Q: How can a small helical protein grip a surface of strands and loops where greasy side chains lie among polar groups that water already satisfies?

A: It has to cover the greasy parts closely and compensate any polar group it buries. Here that surface belongs to a CheW-like domain-containing protein from Thermodesulfobacteriota, and the binder is a 74-residue minibinder. All structures and binding changes discussed are computed, not measured.

Q: The target sequence is: MKSTLTRATRANPGEKQTDDNRTHRYCTFRLSGRLFGVDIRDVKEINTEINITPIFHAPREIKGYINIRGQIYLLFDLRALFSLPEKDIDKDSRVVLFMPEIGNLCGILVDSIEDVITVDENLIENRRRQEREAPDGIERRNVDIGEGVCKLKDELLIILNAERLVRSIGSAGKLQYKA

The starting binder is: MSSSRSSRRRKRSIKTFLVLLFSILAAYQGGDDEEFVIDPDMSDEEFIEALERYSQYFDPDNLREFIRIFRESR

In silico complex, binder last:
């Protein structure tokens, strides 16, 4: 007597409410005309008054810091990370600050903020998450900050993972830094 | 007594930011193999001394401003 069969059970009783479990909400923004998004739950706040002080002798992915109400936030330069042209800050520019669990006191500078977009999971081509289809993980570390792409009516939404973005920049420092 | 706890949180937050920034700067500038003695749990005086000890990794104007911000976050 050695057979043990885990029988299939009926689906969860709340399966009719899977729309909330299968949809994602993104805070969207522009960089060089392209549309990007991060999970809205990763965003702490968005600021319009931007007084960024450069940090010198830092990797090009570090834009500088900003002081908001006595708190100093490290700002990452996504244009440098994505090899986009430089752009001066203007009236539409915004700073997106991430929740503390994403990265203590950090954020990004963006060209403009767009609306929050709700996306059904099956409209995201994130099976290209590369976790399943990547031949090896070594070659993909540089692009491991994306979660997928969603086709909208007139353009593509590029979905980023905020935690991986912060970790990618911090990991470069940690990998070279012996504590 | 209500404002002193807020001041300690701001100073702790600034220390955490500076330790993170220092680790990035030191790694970028080839400070591997050195053991750096700096962390957010140091006293204020110890923390300032650590920043000054490692001042070579910072731009001088950046460092003066960080120290000023730290001291004024009472």

Each round makes substitutions in the incumbent, the best binder so far. Are F17A and Y28F, in helix 1, predicted to be enhancing, neutral or detrimental?

A: Strongly detrimental, and the variant cannot be placed reliably. In the incumbent, F17 covers target Y65, I72, Y73 and L74, while Y28 meets target H57, A58 and P59. Losing a whole ring at 17 seems costlier than losing a hydroxyl at 28, but the two are not separated.

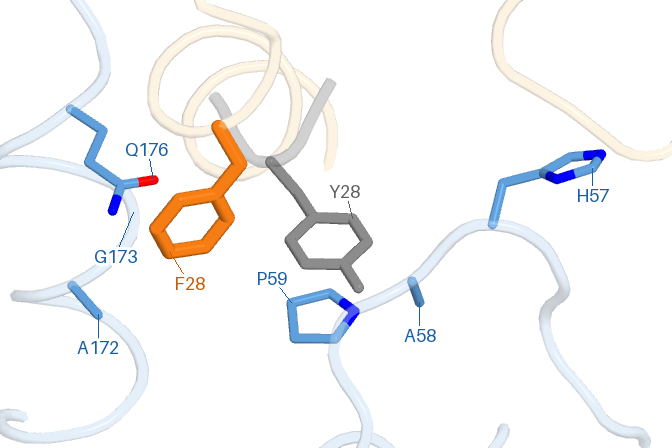
Y28F near target H57, A58 and P59, with the variant laid onto the earlier pose; the old side chain is gray, the new orange and the target blue. In every panel, a dashed line is a polar contact in that particular model; a bond that most other predictions lack is treated as absent in the text.

Q: Would L20F and Y28R, in the same helix, be a predicted gain or loss?

A: Neither, so the incumbent stays. L20 reaches only target L74, whereas phenylalanine adds F76, N104, C106, V166 and G170. Arginine keeps target P59 and forms a salt bridge with E61, but gives up H57 and A58. Binder A27 also leaves target G173. Gains and losses may cancel.

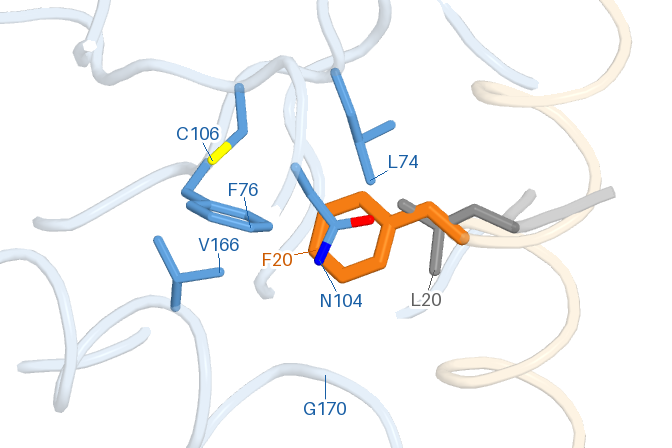
L20F among target L74, F76, N104, C106, V166 and G170.

Q: With F22W in helix 1 and D33E in a loop, is the binder predicted to bind more tightly?

A: No, more weakly. Neither ring at 22 holds a steady target contact, and the longer acid at 33 merely grazes target Q176. The contacts do not explain the decline.

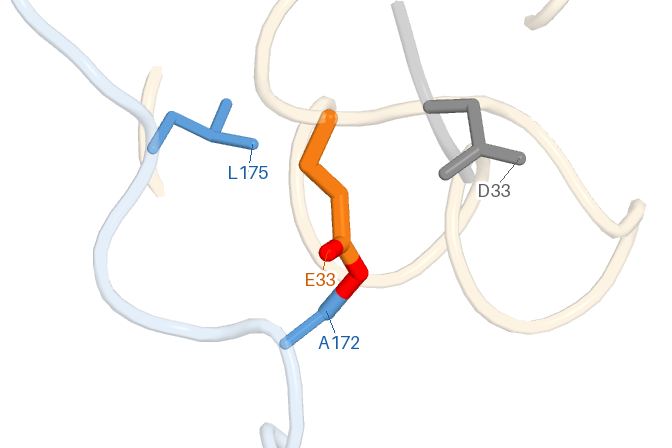
D33E near target A172 and L175, with the old binder laid onto the new pose.

Q: Which way are F22I and Y28H, both in helix 1, expected to shift affinity?

A: Upward, and this pair enters the incumbent. Position 22 still has no steady target contact. Histidine keeps target A58 and P59 while releasing H57. Its compact, polar ring may suit that loop, though isoleucine could be helping indirectly.

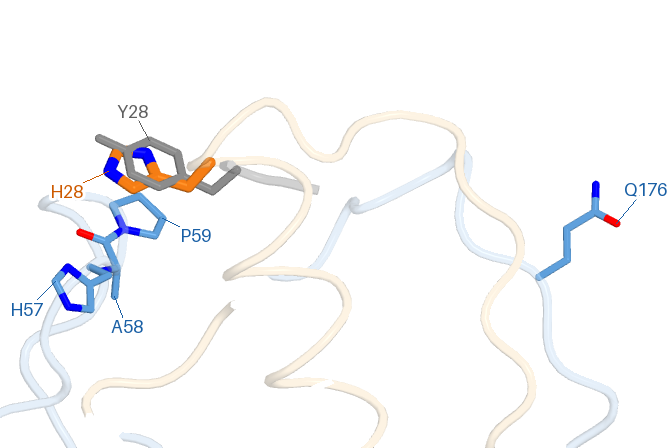
Y28H beside target H57, A58, P59 and Q176.

Q: Is predicted binding better with I14T and F17Q, a turn apart on helix 1?

A: No, far worse. Threonine still meets target I72. Glutamine keeps target L74 and hydrogen-bonds to the backbone of N104 and L105, but abandons Y65, I72 and Y73. The new bonds apparently cannot repay the lost hydrophobic cover.

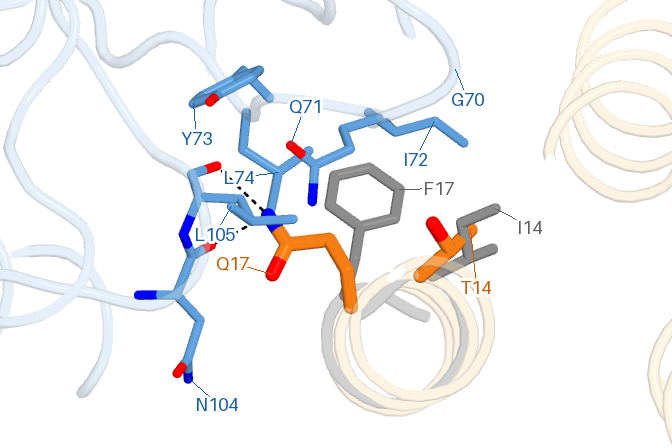
F17Q and I14T near target I72, Y73, L74, N104 and L105.

Q: How do the predictions classify I24Y and L25Y, further along that helix?

A: Severely detrimental, with no trustworthy binding arrangement. In the incumbent, I24 rests against target P59 and I62, and L25 against A58. Two bulky phenol rings may not fit where the helix meets this loop.

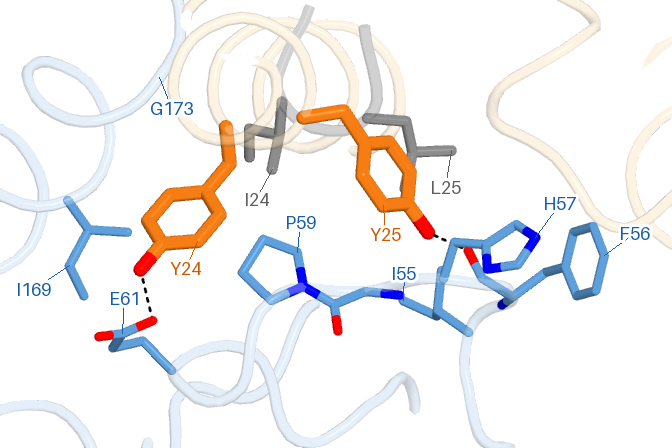
I24Y and L25Y near target A58, P59, E61 and I169.

Q: Are E65G and I69L, in helix 3, a computed gain or loss?

A: A large loss. Glycine removes a faint touch on target Y65, and leucine loses isoleucine's contact with target I72. The binder shifts: its S13 gains target Q71 and I72, while its I14, I24 and H28 lose target I72, P59 and A58, respectively. Glycine may loosen the helix, and leucine's different branching may fit poorly.

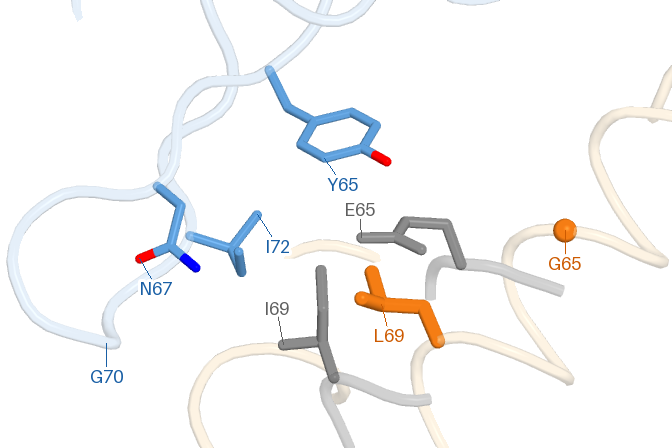
I69L and E65G near target Y65, N67, G70 and I72.

Q: Should D59Y, in a loop, and I69Y, in helix 3, give tighter predicted binding?

A: No, much weaker. Tyrosine at 59 keeps target F56 and adds H57, but tyrosine at 69 loses I72. Binder N62 also loses its hydrogen bond to the target's P54 backbone, and binder H28 and F66 each drop a contact. The added bulk may unsettle neighboring interactions.

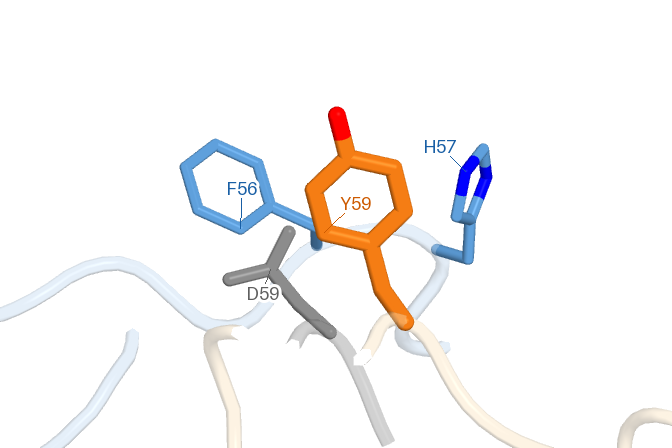
D59Y beside target F56 and H57.

Q: In which direction should L20W and A27R, in helix 1, move computed affinity?

A: Upward, and both are carried forward. Tryptophan extends leucine's contact with target L74 to F76, N104, C106, V166 and G170. Arginine only brushes target G170 and S171, where alanine had no steady contact. Elsewhere, binder F66 gains target I72, while binder T16 and I24 lose target N104 and I62, respectively. Filling the largely hydrophobic patch is a plausible cause, but phenylalanine reached the same residues without a net gain, so the indole's size or the partner substitution may matter.

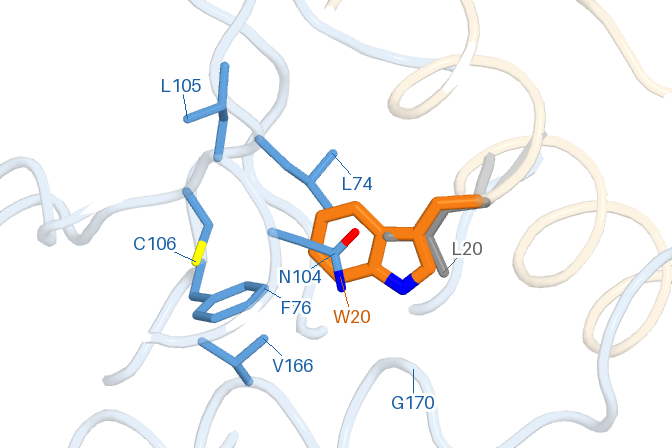
L20W among target L74, F76, N104, C106, V166 and G170.

Q: Does the modelled binder do better with H28W in helix 1 and V37Q in a loop?

A: No, much worse. H28 in the current incumbent touches target A58 and P59 and hydrogen-bonds to the A58 backbone. Tryptophan keeps P59 and reaches E61, but loses A58 and the bond. Glutamine drops valine's slight contact with target Y177. The indole may be too large here.

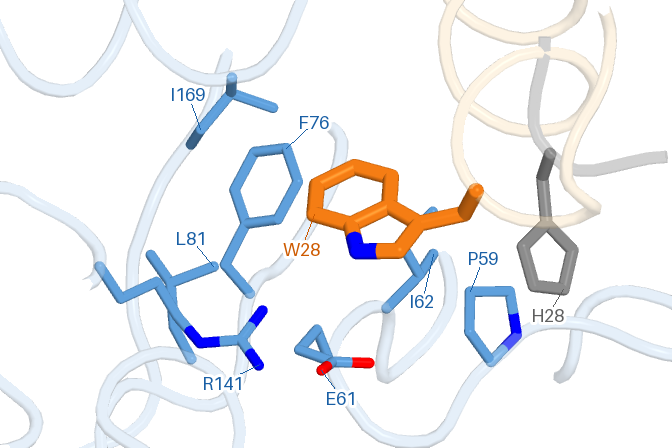
H28W near target P59, E61 and I62.

Q: Are Y57T in helix 2 and N62L in helix 3 expected to be enhancing, neutral or detrimental?

A: Highly detrimental, and the variant's placement is uncertain. Binder Y57 only skims target H57, but binder N62 hydrogen-bonds to the backbone of target P54 and F56. Leucine's side chain cannot make such bonds, which is the likelier problem, although Y57 might also support the binder's fold.

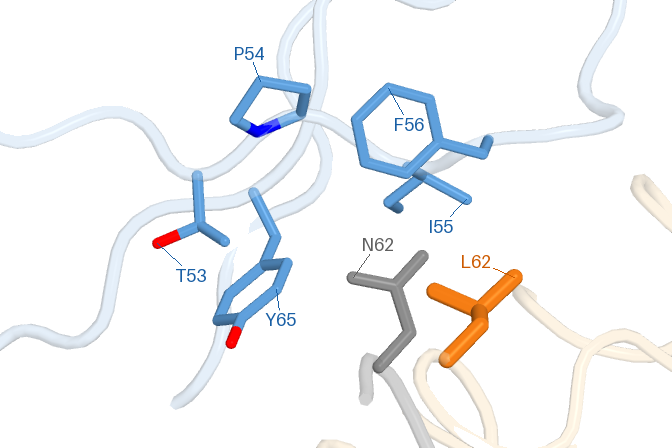
N62L near target P54, I55 and F56, with the variant laid onto the earlier pose.

Q: Would F17M and W20N, in helix 1, count as a predicted gain or loss?

A: A heavy loss. Methionine retains target I72 and L74 and adds Y65. Asparagine trades tryptophan's whole patch for a hydrogen bond to the target's N104 backbone. The binder moves, with its R9 and S13 meeting target Q71 as its I24 leaves target P59 and its L25 and H28 leave A58. A small polar residue probably cannot anchor this part of the helix.

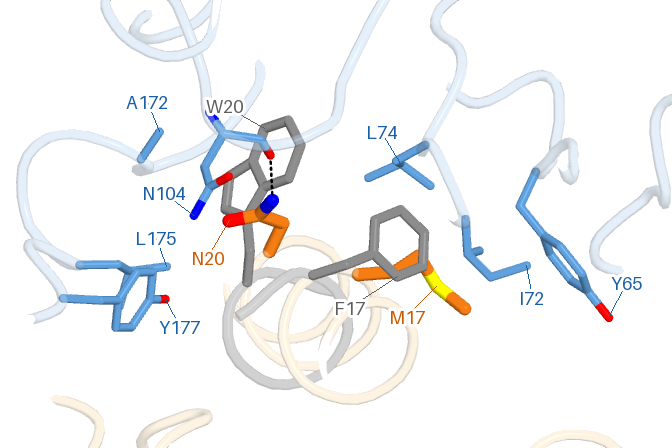
W20N and F17M near target Y65, I72, L74 and N104.

Q: Is the variant with F17Y in helix 1 and F66K in helix 3 predicted to hold on more tightly?

A: No, far less tightly, and no dependable complex emerges. In the incumbent, F17 contacts target I72 and L74, and F66 contacts Y65 and I72. Bringing a hydroxyl and a charge into this hydrophobic cluster probably carries a steep cost in lost hydration.

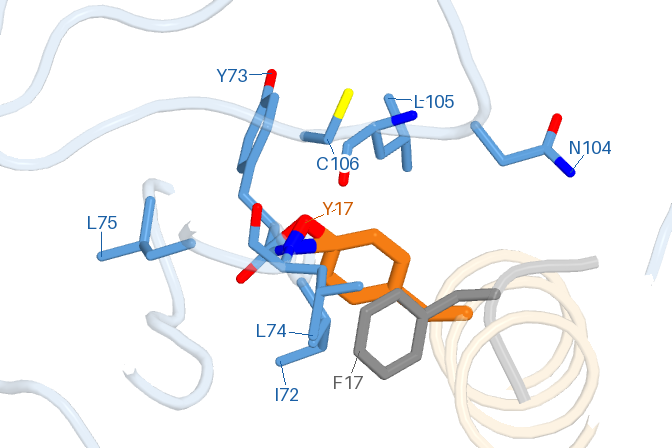
F17Y near target I72, Y73, L74 and N104.

Q: Which way do R10E and H28Y, in helix 1, push expected affinity?

A: Neither way, and the incumbent stands. Glutamate lightly touches target R69, as arginine did, and also G70. Tyrosine loses the bond to the target's A58 backbone but contacts H57, A58 and P59. That bond therefore looks dispensable, and the earlier gain cannot safely be assigned to histidine alone.

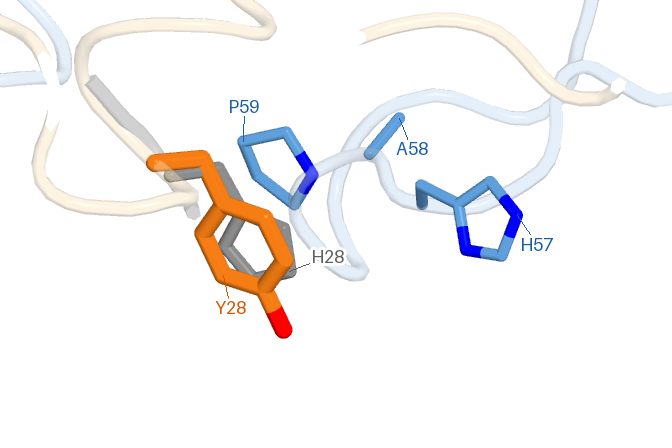
H28Y beside target H57, A58 and P59.

Q: Do L21T in helix 1 and E65D in helix 3 improve predicted binding?

A: No, they worsen it. Threonine scarcely reaches target I55, which leucine contacts well, while aspartate gains a hydrogen bond to target Y65. A few contacts appear elsewhere, but binder Q29 loses its bond to the target's H57 backbone, and binder F66 leaves target I72. The new polar contact seemingly fails to offset these losses.

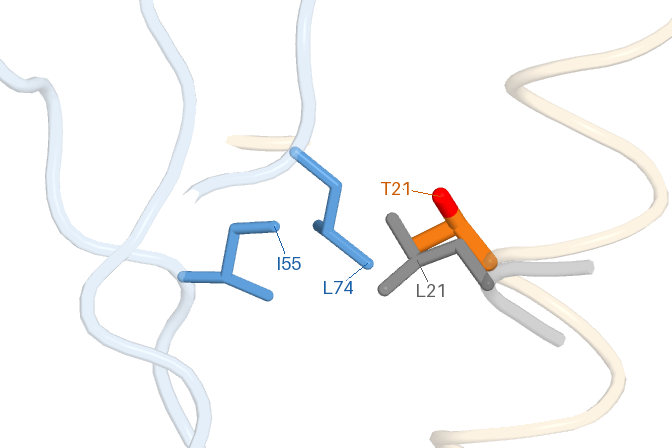
L21T near target I55 and L74.

Q: What is the predicted effect of W20F in helix 1 and D59A in a loop?

A: Strongly detrimental. Phenylalanine keeps most of tryptophan's partners but misses target F76. Alanine still touches target F56, and binder Q29 loses its bond to the target's H57 backbone. These modest changes do not fully explain so large a drop. Both replacements of D59 keep the F56 contact yet fare badly, so the aspartate may help shape its own loop.

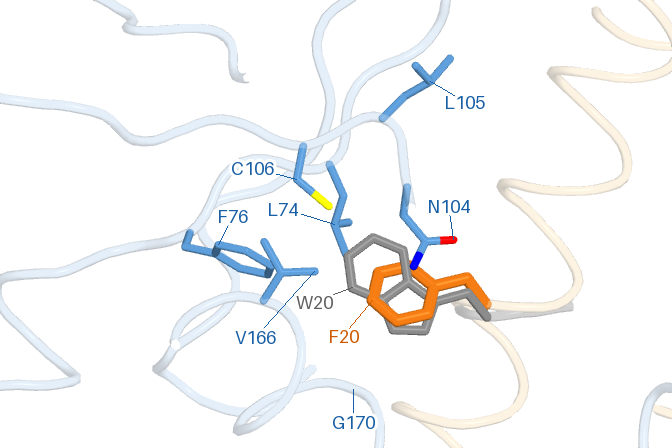
W20F among target L74, F76, N104, C106, V166 and G170.

Q: Which design is best overall?

A: The one carrying L20W, F22I, A27R and Y28H. It has a confidently modelled interface and is predicted to bind far better than the starting binder.

Its sequence is: MSSSRSSRRRKRSIKTFLVWLISILARHQGGDDEEFVIDPDMSDEEFIEALERYSQYFDPDNLREFIRIFRESR

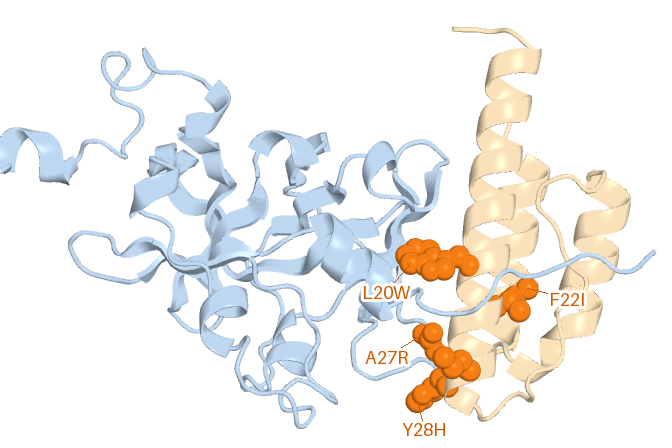
The final complex, with the target pale blue, the binder pale orange and the side chains that differ from the start as orange spheres.

Q: What does this target want from a binder?

A: The predictions favor a hydrophobic face on helix 1, though paired substitutions leave each position's role an inference. That means phenylalanine at 17 over target I72 and L74, tryptophan at 20 in the patch around target F76, C106 and V166, and aliphatic residues at 14, 21, 24 and 25. From helix 3, F66 and I69 complete the cover of target Y65 and I72.

Along the target loop from P54 to P59, the predictions favor keeping binder Q29 and N62 for backbone hydrogen bonds, with D59 alongside and histidine or tyrosine at 28. They disfavor shrinking the aromatic anchors, adding polar groups to the hydrophobic face even when new hydrogen bonds form, and putting oversized rings at 24, 25, 28 or 69.